Side-chain recognition between a minibinder and phosphoglycolate phosphatase

The target is a bacterial phosphoglycolate phosphatase. Its site combines helices and loops, with nonpolar side chains lying among charged ones.

The target sequence is: MKPVRGIIYDCDGVLFESRAANLAYYNSVLKSFDAAPVSAADRELARICHTAASPEVFSALLGADRVTSAMVVAQGLDYRQFIPHMSPEPGLVEALATLSTFLPLAVATNRGNSMSEILSHFSLGQFFQVVITSRDVPRPKPAPDMLHLAARRLGLATEELLFVGDSELDRQAAAAAGIRFVGYKPDGENEGEGVRINAHRELVELLQSEGVLPGA

The starting binder, 93 residues long, is: NEEFKKELVEFYNMLAFYFNKLQDMRNDDDYTKDEVEEALEEFKEVFEEFKEAVKDHEEDEAVKQLKKDYESLLEALEELLEDYKNGRGRRRR

Here is the predicted structure of the unmutated complex.
């Protein structure tokens, strides 16, 4: 097994608790179509809002024939109004500060335009050498495209990378890319191959135990 | 059918990607004619894949709308390439 030399992070559910922000964002678009809002109790639709890129979300919420018009409405929204509904995951900043001292870090997210604004708002952009969004690739997760692009921009082989995600889409993307997967508080019954963590500090401890980082 | 709906979403993702590339090429003087031509040829291939994928669904309203969107983007990319052939978009230095 090659030692880890770089880490790629998903955003939603990994860097941020963002479910409420995602619902608020999509429900703001749904108003323009007089469509019923998605409740957090609508488990499948809420999950799609949290994990999928916008074309898939709008297809599920409004039907495939309205995707383009929904995307146009979404382009007119100021994402700053939704940021109050999200917060960094516990222990994230401390873990990023430690890890970035030893390894390059990247983001790979199905989010689009909002990603740069979110990183700026929370002052997290300094930790990431590479940020890949749905704007940078023709195919979002679960396709491997953004993980391959992150590997190229980091200048690392896929065997030298670790991808931290919380969803089945993330695990599928990592498997397709040939990149080691770590599940951060993963949803679902299938844990798949790889390590599961429940706190960002546990990734630091894992890499210490593998000799990637110095011991505590 | 759900599999077909997923396939349409993939073609919406590709449309969004090339639309964003078009906007980038319109707003940035660093692109070359060859890069614009490459983007156009790539998009033509995607459009042919789309037409093949939807050939048995031509009366579907989402298919009709997506086809119009693809045709519009193709025309815009062709227009941009023609502008580059006439010396527009080149770096002046």
């Amino acid at each position: 097994m090659k030692p880890v030399r770089g880490i790629i992070y998903d955003c939603d559910g990994v860097l941020f608790e963002s479910r409420a922000a995602n619902l608020a964002y999509y429900n703001s678009v749904l108003k323009s179509f007089d469509a019923a809002p998605v409740s957090a109790a609508d488990r499948e639709l809420a999950r799609i809002c949290h994990t999928a890129a916008s074309p898939e979300v709008f297809s599920a919420l409004l039907g495939a024939d309205r995707v383009t018009s929904a995307m146009v409405v979404a382009q007119g929204l100021d994402y700053r109004q939704f940021i109050p509904h999200m917060s960094p995951e516990p222990g994230l900043v401390e873990a990023l500060a430690t890890l970035s001292t030893f390894l390059p870090l990247a983001v790979a997210t199905n989010r689009g335009n909002s990603m740069s604004e979110i990183l700026s708002h929370f002052s997290l952009g300094q930790f990431f050498q590479v940020v890949i969004t749905s704007r940078d690739v023709p195919r979002p997760k679960p396709a491997p495209d953004m993980l391959h692009l992150a590997a190229r921009r980091l200048g690392l082989a896929t065997e030298e990378l670790l991808f931290v995600g919380d969803s089945e889409l993330d695990r599928q993307a990592a498997a397709a890319a040939g990149i080691r997967f770590v599940g951060y508080k993963p949803d679902g019954e299938n844990e798949g191959e790889g390590v599961r963590i429940n706190a960002h500090r546990e990734l630091v401890e894992l890499l210490q135990s593998e000799g990637v980082l110095p011991g505590a | 059918n759900e599999e077909f709906k997923k396939e349409l979403v993939e073609f919406y993702n590709m449309l969004a990607f090339y639309f964003n590339k078009l906007q980038d090429m319109r707003n940035d003087d660093d692109y070359t004619k060859d890069e614009v031509e490459e983007a156009l040829e790539e998009f033509k291939e995607v459009f042919e894949e789309f037409k093949e994928a939807v050939k048995d669904h031509e009366e579907d309203e989402a298919v009709k709308q997506l086809k119009k969107d693809y045709e519009s983007l193709l025309e815009a990319l062709e227009e941009l390439l023609e502008d580059y052939k006439n010396g527009r978009g080149r770096r002046r230095r």

Every structure and binding outcome described here comes from computational prediction, not measurement.

On the binder's first helix, Val9 meets target Glu56, Tyr12 meets target Ala64 and Val67, and Asn13, Met14, Phe17, Asn20 and Asp24 line the target stretch from Arg135 to Pro140. The third helix reaches target Ala64, Asp65 and Thr68. Each round makes one or two swaps in the parent, the best binder so far.

The first round puts leucine in place of Tyr12, which greatly improves predicted affinity. Tyrosine rests against target Ala64 and Val67 and hydrogen bonds to the Ala64 backbone. Leucine keeps both neighbours without that bond, suggesting that a compact nonpolar side chain fits this patch better than a bulky ring. This variant becomes the parent.

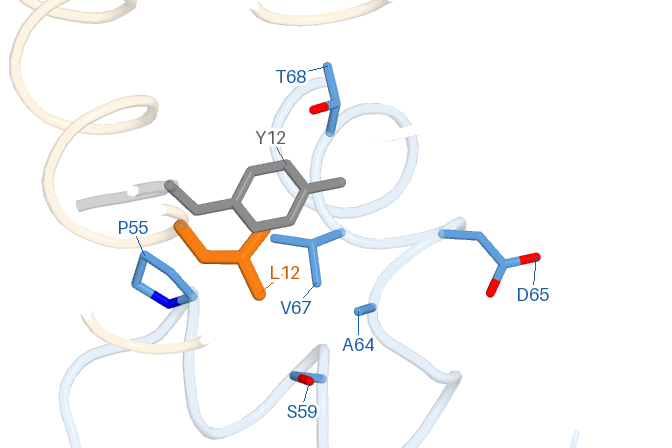
Leucine (orange) replaces binder Tyr12 (gray) near target Ala64 and Val67, with target residues in blue. Dashes in these pictures mark polar contacts in a single prediction; the description keeps to bonds found in a majority of the models.

With valine in place of Leu15, modelled binding weakens. This first-helix leucine only grazes target Thr68, but valine makes no lasting contact, and binder Asp69 also loses its packing against Thr68. The shorter, beta-branched side chain may support the local helix arrangement less well. Leu15 stays.

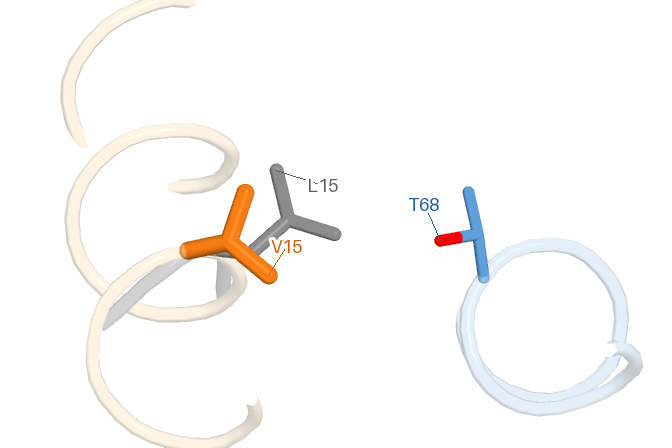
Valine replaces binder Leu15 near target Thr68.

Tyrosine in place of Phe17 neither helps nor hurts computed binding appreciably. Both rings lie against target Arg135, Val137 and Pro138, and tyrosine also reaches Asp136. The shared ring probably does the useful work, and the parent keeps phenylalanine.

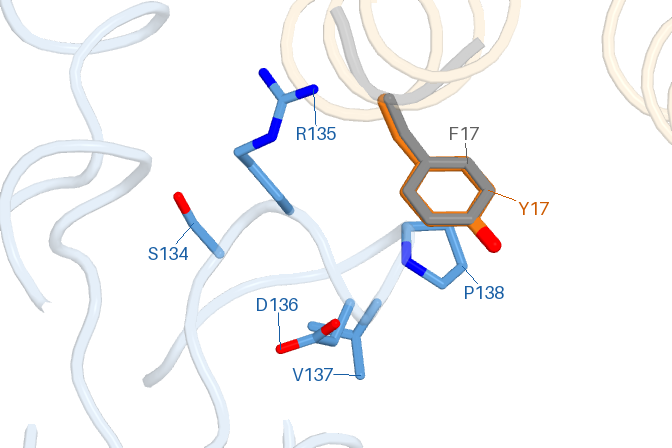
Tyrosine replaces binder Phe17 beside target Arg135, Asp136, Val137 and Pro138.

The variant with aspartate in place of Asn20 and phenylalanine in place of Gln65 is expected to bind far more weakly than the parent. Position 20 trades a hydrogen bond to target Arg135 for a salt bridge and gains a hydrogen bond to target Gln75, while position 65, on the third helix, stays against target Asp65. Packing shifts elsewhere: binder Leu12 moves from target Ala64 to Pro55, and binder Phe19 takes over from Asp69 against target Thr68. This rearrangement may outweigh the new bonds, but neither swap can be blamed alone. Both are dropped.

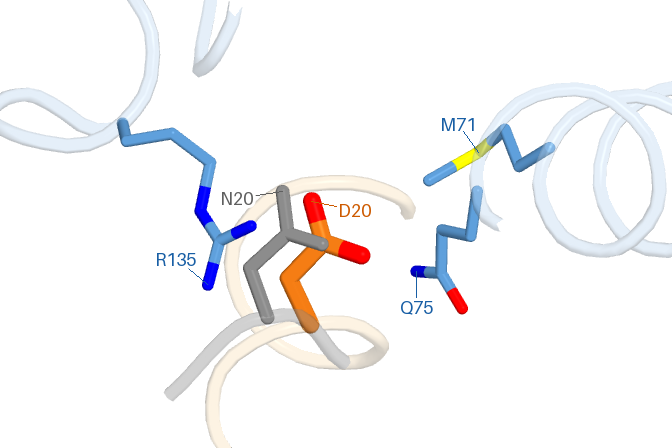
Aspartate replaces binder Asn20 near target Gln75 and Arg135.

Glutamine in place of Leu12, together with arginine in place of Ala16, brings a steep decline in predicted affinity. In the parent, Leu12 touches target Ala64 and Val67, and Ala16, one turn along, touches target Pro55 and Met71. The variant cannot be placed reliably on the target, so its contacts are unknown. Polar groups plausibly suit this nonpolar surface poorly, and arginine may crowd it. The parent stands.

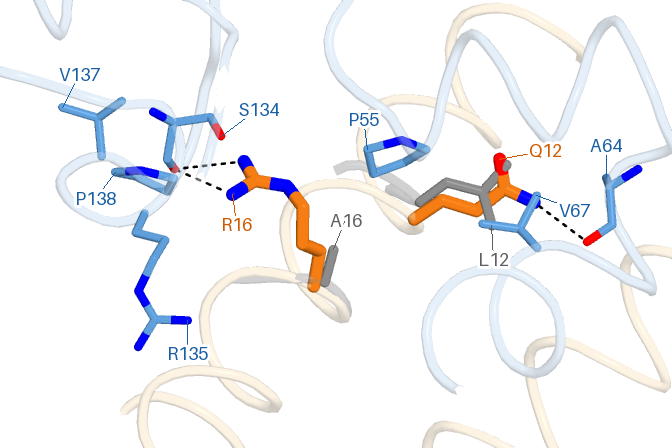
Glutamine and arginine replace binder Leu12 and Ala16, shown with target Pro55, Ala64, Val67 and Arg135.

Leucine in place of Phe19 and lysine in place of Glu61 are together predicted to strengthen binding. On the first helix, Phe19 rests on target Met71, whereas leucine only brushes Met71 and Thr68. On the third, Glu61 has no stable partner, whereas lysine forms a salt bridge with target Asp65. Charge complementarity is an attractive explanation, though the round does not separate the swaps. Both pass into the new parent.

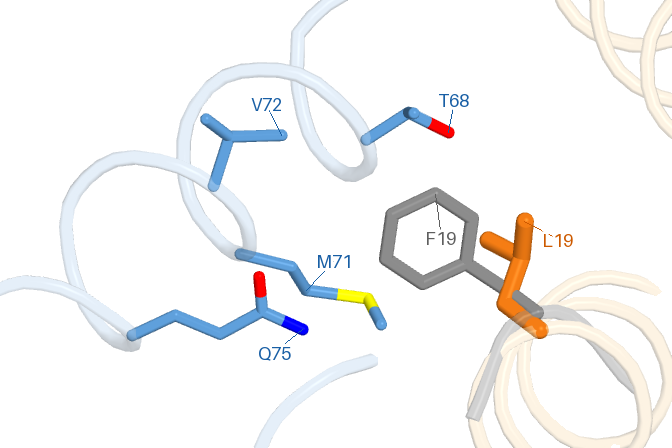
Leucine replaces binder Phe19 near target Thr68 and Met71.

The next round puts isoleucine in place of Asn13 and arginine in place of Gln65, which lowers predicted affinity. Isoleucine retains target Pro140 and adds Pro55, and arginine adds a hydrogen bond to the backbone of target Asp65. Binder Phe17, however, loses target Asp136, perhaps reflecting a less favorable seating of the helix. Neither swap is kept.

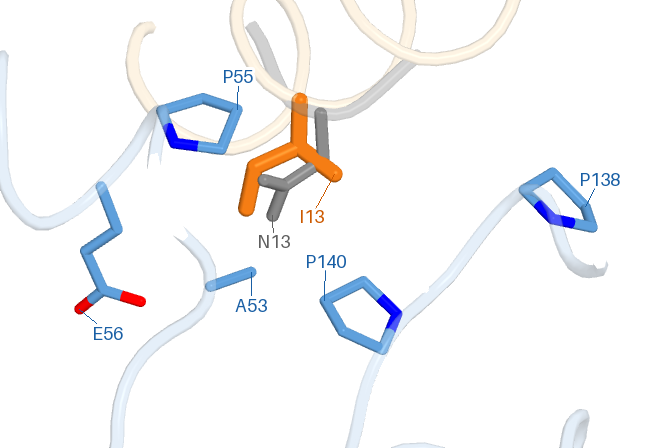
Isoleucine replaces binder Asn13 near target Pro55 and Pro140.

With methionine in place of Asn13, modelled binding weakens. Asparagine touches only target Pro140, while methionine also reaches Ala53 and Pro55. Again binder Phe17 parts from target Asp136, so extra local contact may come at a neighbour's expense. Asn13 stays.

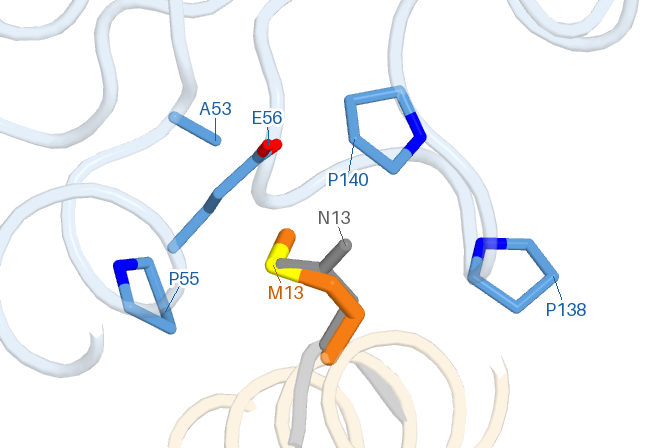
Methionine replaces binder Asn13 near target Ala53, Pro55 and Pro140.

Glutamate in place of Gln65 hurts computed binding. Both side chains lie against target Asp65 and are nearly the same shape, which makes repulsion between two carboxylates the likely cause. The swap is dropped.

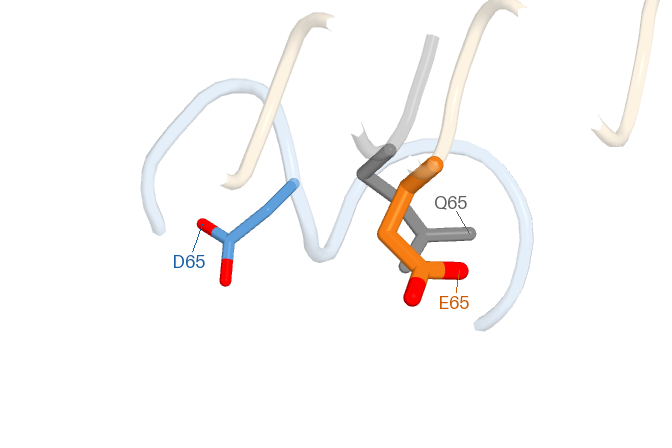
Glutamate replaces binder Gln65 beside target Asp65.

The variant with methionine in place of Phe17 is expected to bind far more weakly than the parent. The ring covers target Arg135 through Pro138, whereas methionine merely skims Arg135, Val137 and Pro138. A flexible nonpolar chain apparently cannot stand in for the broad, flat face that phenylalanine and tyrosine share. Phe17 stays.

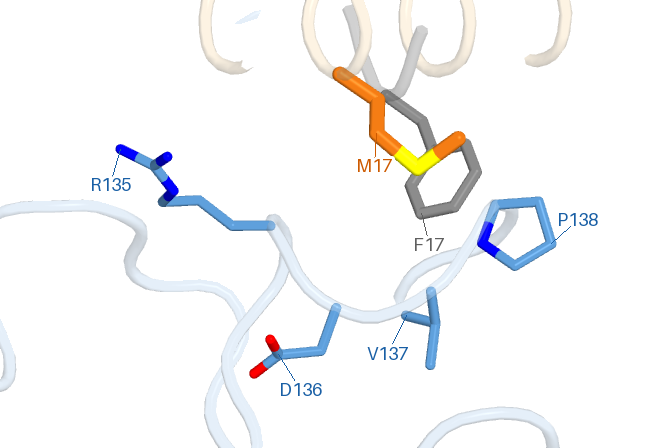
Methionine replaces binder Phe17 beside target Arg135 through Pro138.

Arginine in place of Gln65, now alone, brings no real departure from the parent's predicted affinity. It remains against target Asp65 and adds a hydrogen bond to target Ser69 without evident benefit, and is not adopted. Its neutrality points to isoleucine at 13 as the likelier liability in the earlier pair.

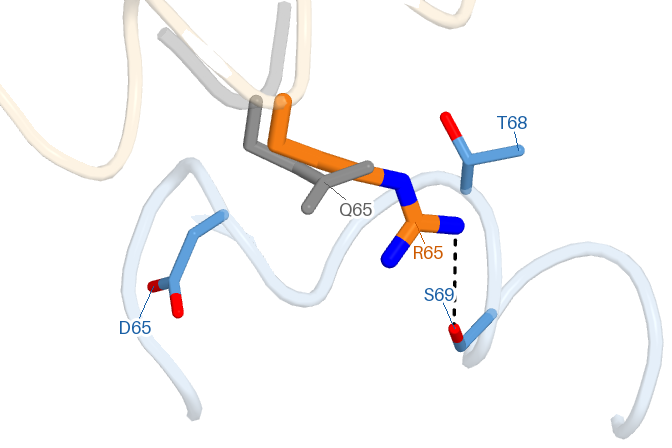
Arginine replaces binder Gln65 near target Asp65 and Ser69.

Methionine in place of Leu8 and glutamine in place of Leu19 are together predicted to leave binding about the same. Position 8, on the first helix, gives up a faint touch on target Ala64. Position 19 still grazes target Thr68, but both it and binder Ala16 lose target Met71. These contacts seem dispensable in this combination, and the parent is unchanged.

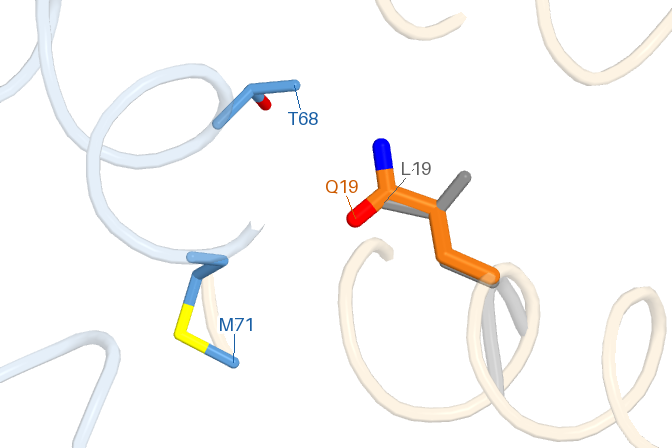
Glutamine replaces binder Leu19 near target Thr68 and Met71.

Another round puts valine in place of Asn13, which lowers predicted affinity. Valine keeps target Pro140, but binder Phe17 loses target Asp136 and binder Ala62 loses target Ala64. All three variants with a nonpolar residue here share the Asp136 loss, suggesting that asparagine lets the helix sit better. It is retained.

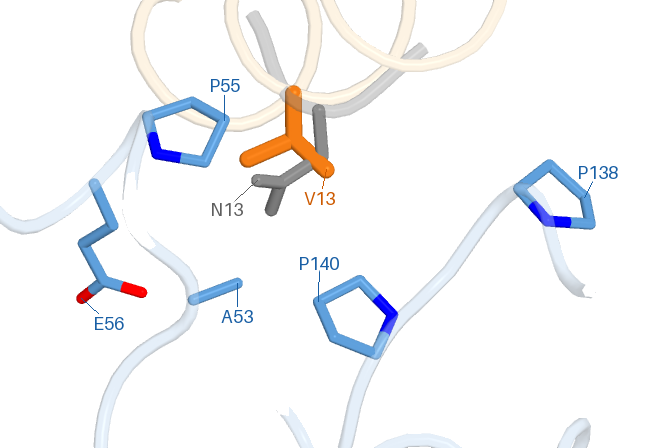
Valine replaces binder Asn13 near target Pro55 and Pro140.

With aspartate in place of Leu12 and leucine in place of Gln23, modelled binding weakens sharply. Aspartate keeps target Val67 but loses Ala64, and binder Asn13 gains target Pro55. Farther along the first helix, Gln23 lightly touches target Gln75 and Arg135, and leucine only Gln75. A charge against the nonpolar patch is a plausible cost, although it is not tested alone. Both swaps are dropped.

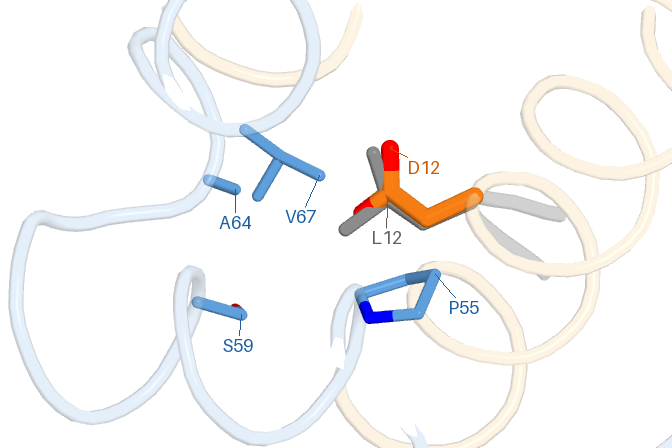
Aspartate replaces binder Leu12 near target Ala64 and Val67.

Glutamate in place of Gln23 makes little difference to computed binding. Either residue has only glancing contact with target Gln75 and Arg135, and no salt bridge forms, so the position is probably too peripheral to exploit the charge. Gln23 stays.

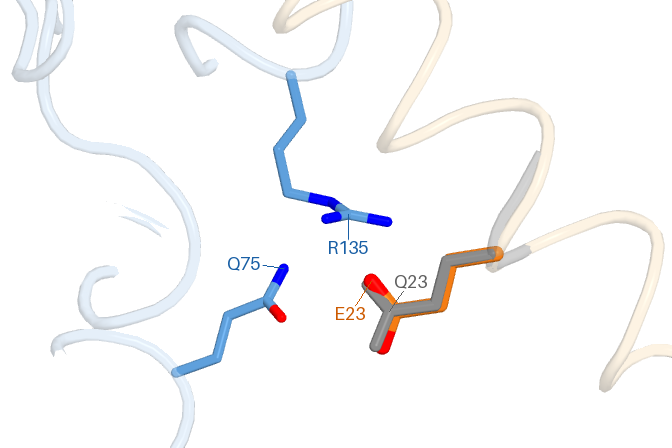
Glutamate replaces binder Gln23 near target Gln75 and Arg135.

The variant with phenylalanine in place of Leu8 is expected to bind far more weakly than the parent. The ring settles on target Ala64, which Leu8 hardly reaches, but binder Leu12 loses that same alanine and binder Phe17 loses target Asp136. The added bulk seems to displace more valuable contacts, and the swap is dropped.

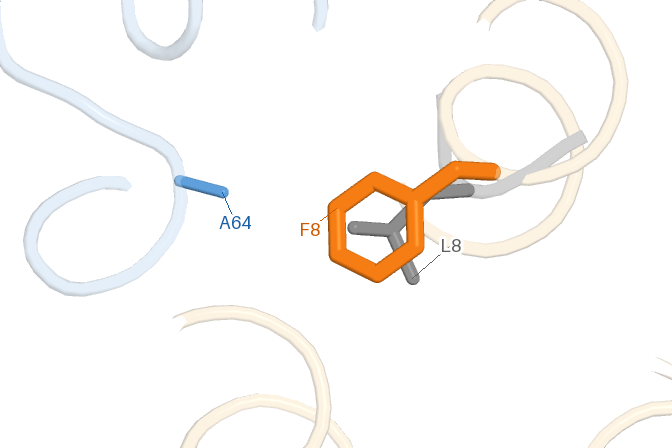
Phenylalanine replaces binder Leu8 beside target Ala64.

The best design carries leucine in place of Tyr12, leucine in place of Phe19 and lysine in place of Glu61, and is predicted to bind far better than the start, with a confidently modelled interface.

Its sequence is: NEEFKKELVEFLNMLAFYLNKLQDMRNDDDYTKDEVEEALEEFKEVFEEFKEAVKDHEEDKAVKQLKKDYESLLEALEELLEDYKNGRGRRRR

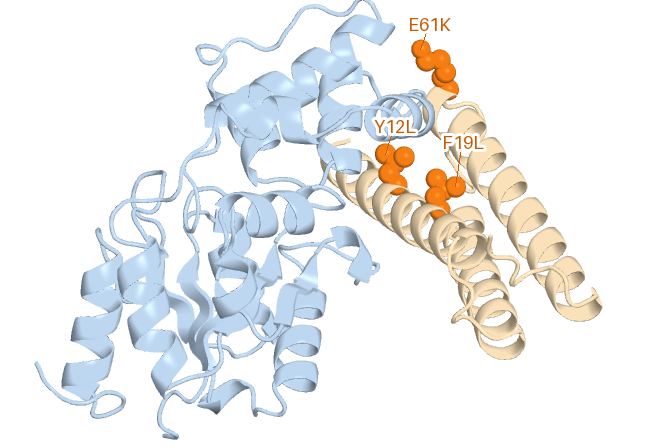
The whole complex shows the target in pale blue and the binder in pale orange, with binder Leu12, Leu19 and Lys61 as orange spheres.

The predictions favor a first helix with a compact nonpolar residue at 12, against target Ala64 and Val67, and an aromatic ring at 17, across target Arg135 through Pro138. They prefer asparagine at 13 to the nonpolar alternatives tried, and leucine at 15 to valine. The best design also keeps a small Ala16 against target Met71, with polar Asn20 and acidic Asp24 engaging target Arg135, though none of these is tested alone. On the third helix, binder Asp69 hydrogen bonds to target Thr68, and neutral or positive residues are favored around target Asp65: glutamine or arginine at 65, and lysine at 61 in company with Leu19. Binder positions 19 and 23 appear more tolerant.

The predictions disfavor an acid at 65, a bulky ring at 8, loss of the ring at 17 and, on the evidence of paired swaps only, polar or charged residues at 12 and 16 and aspartate at 20 with phenylalanine at 65. Added contacts repeatedly fail to improve predicted binding when Leu12 or Phe17 loses part of its hold.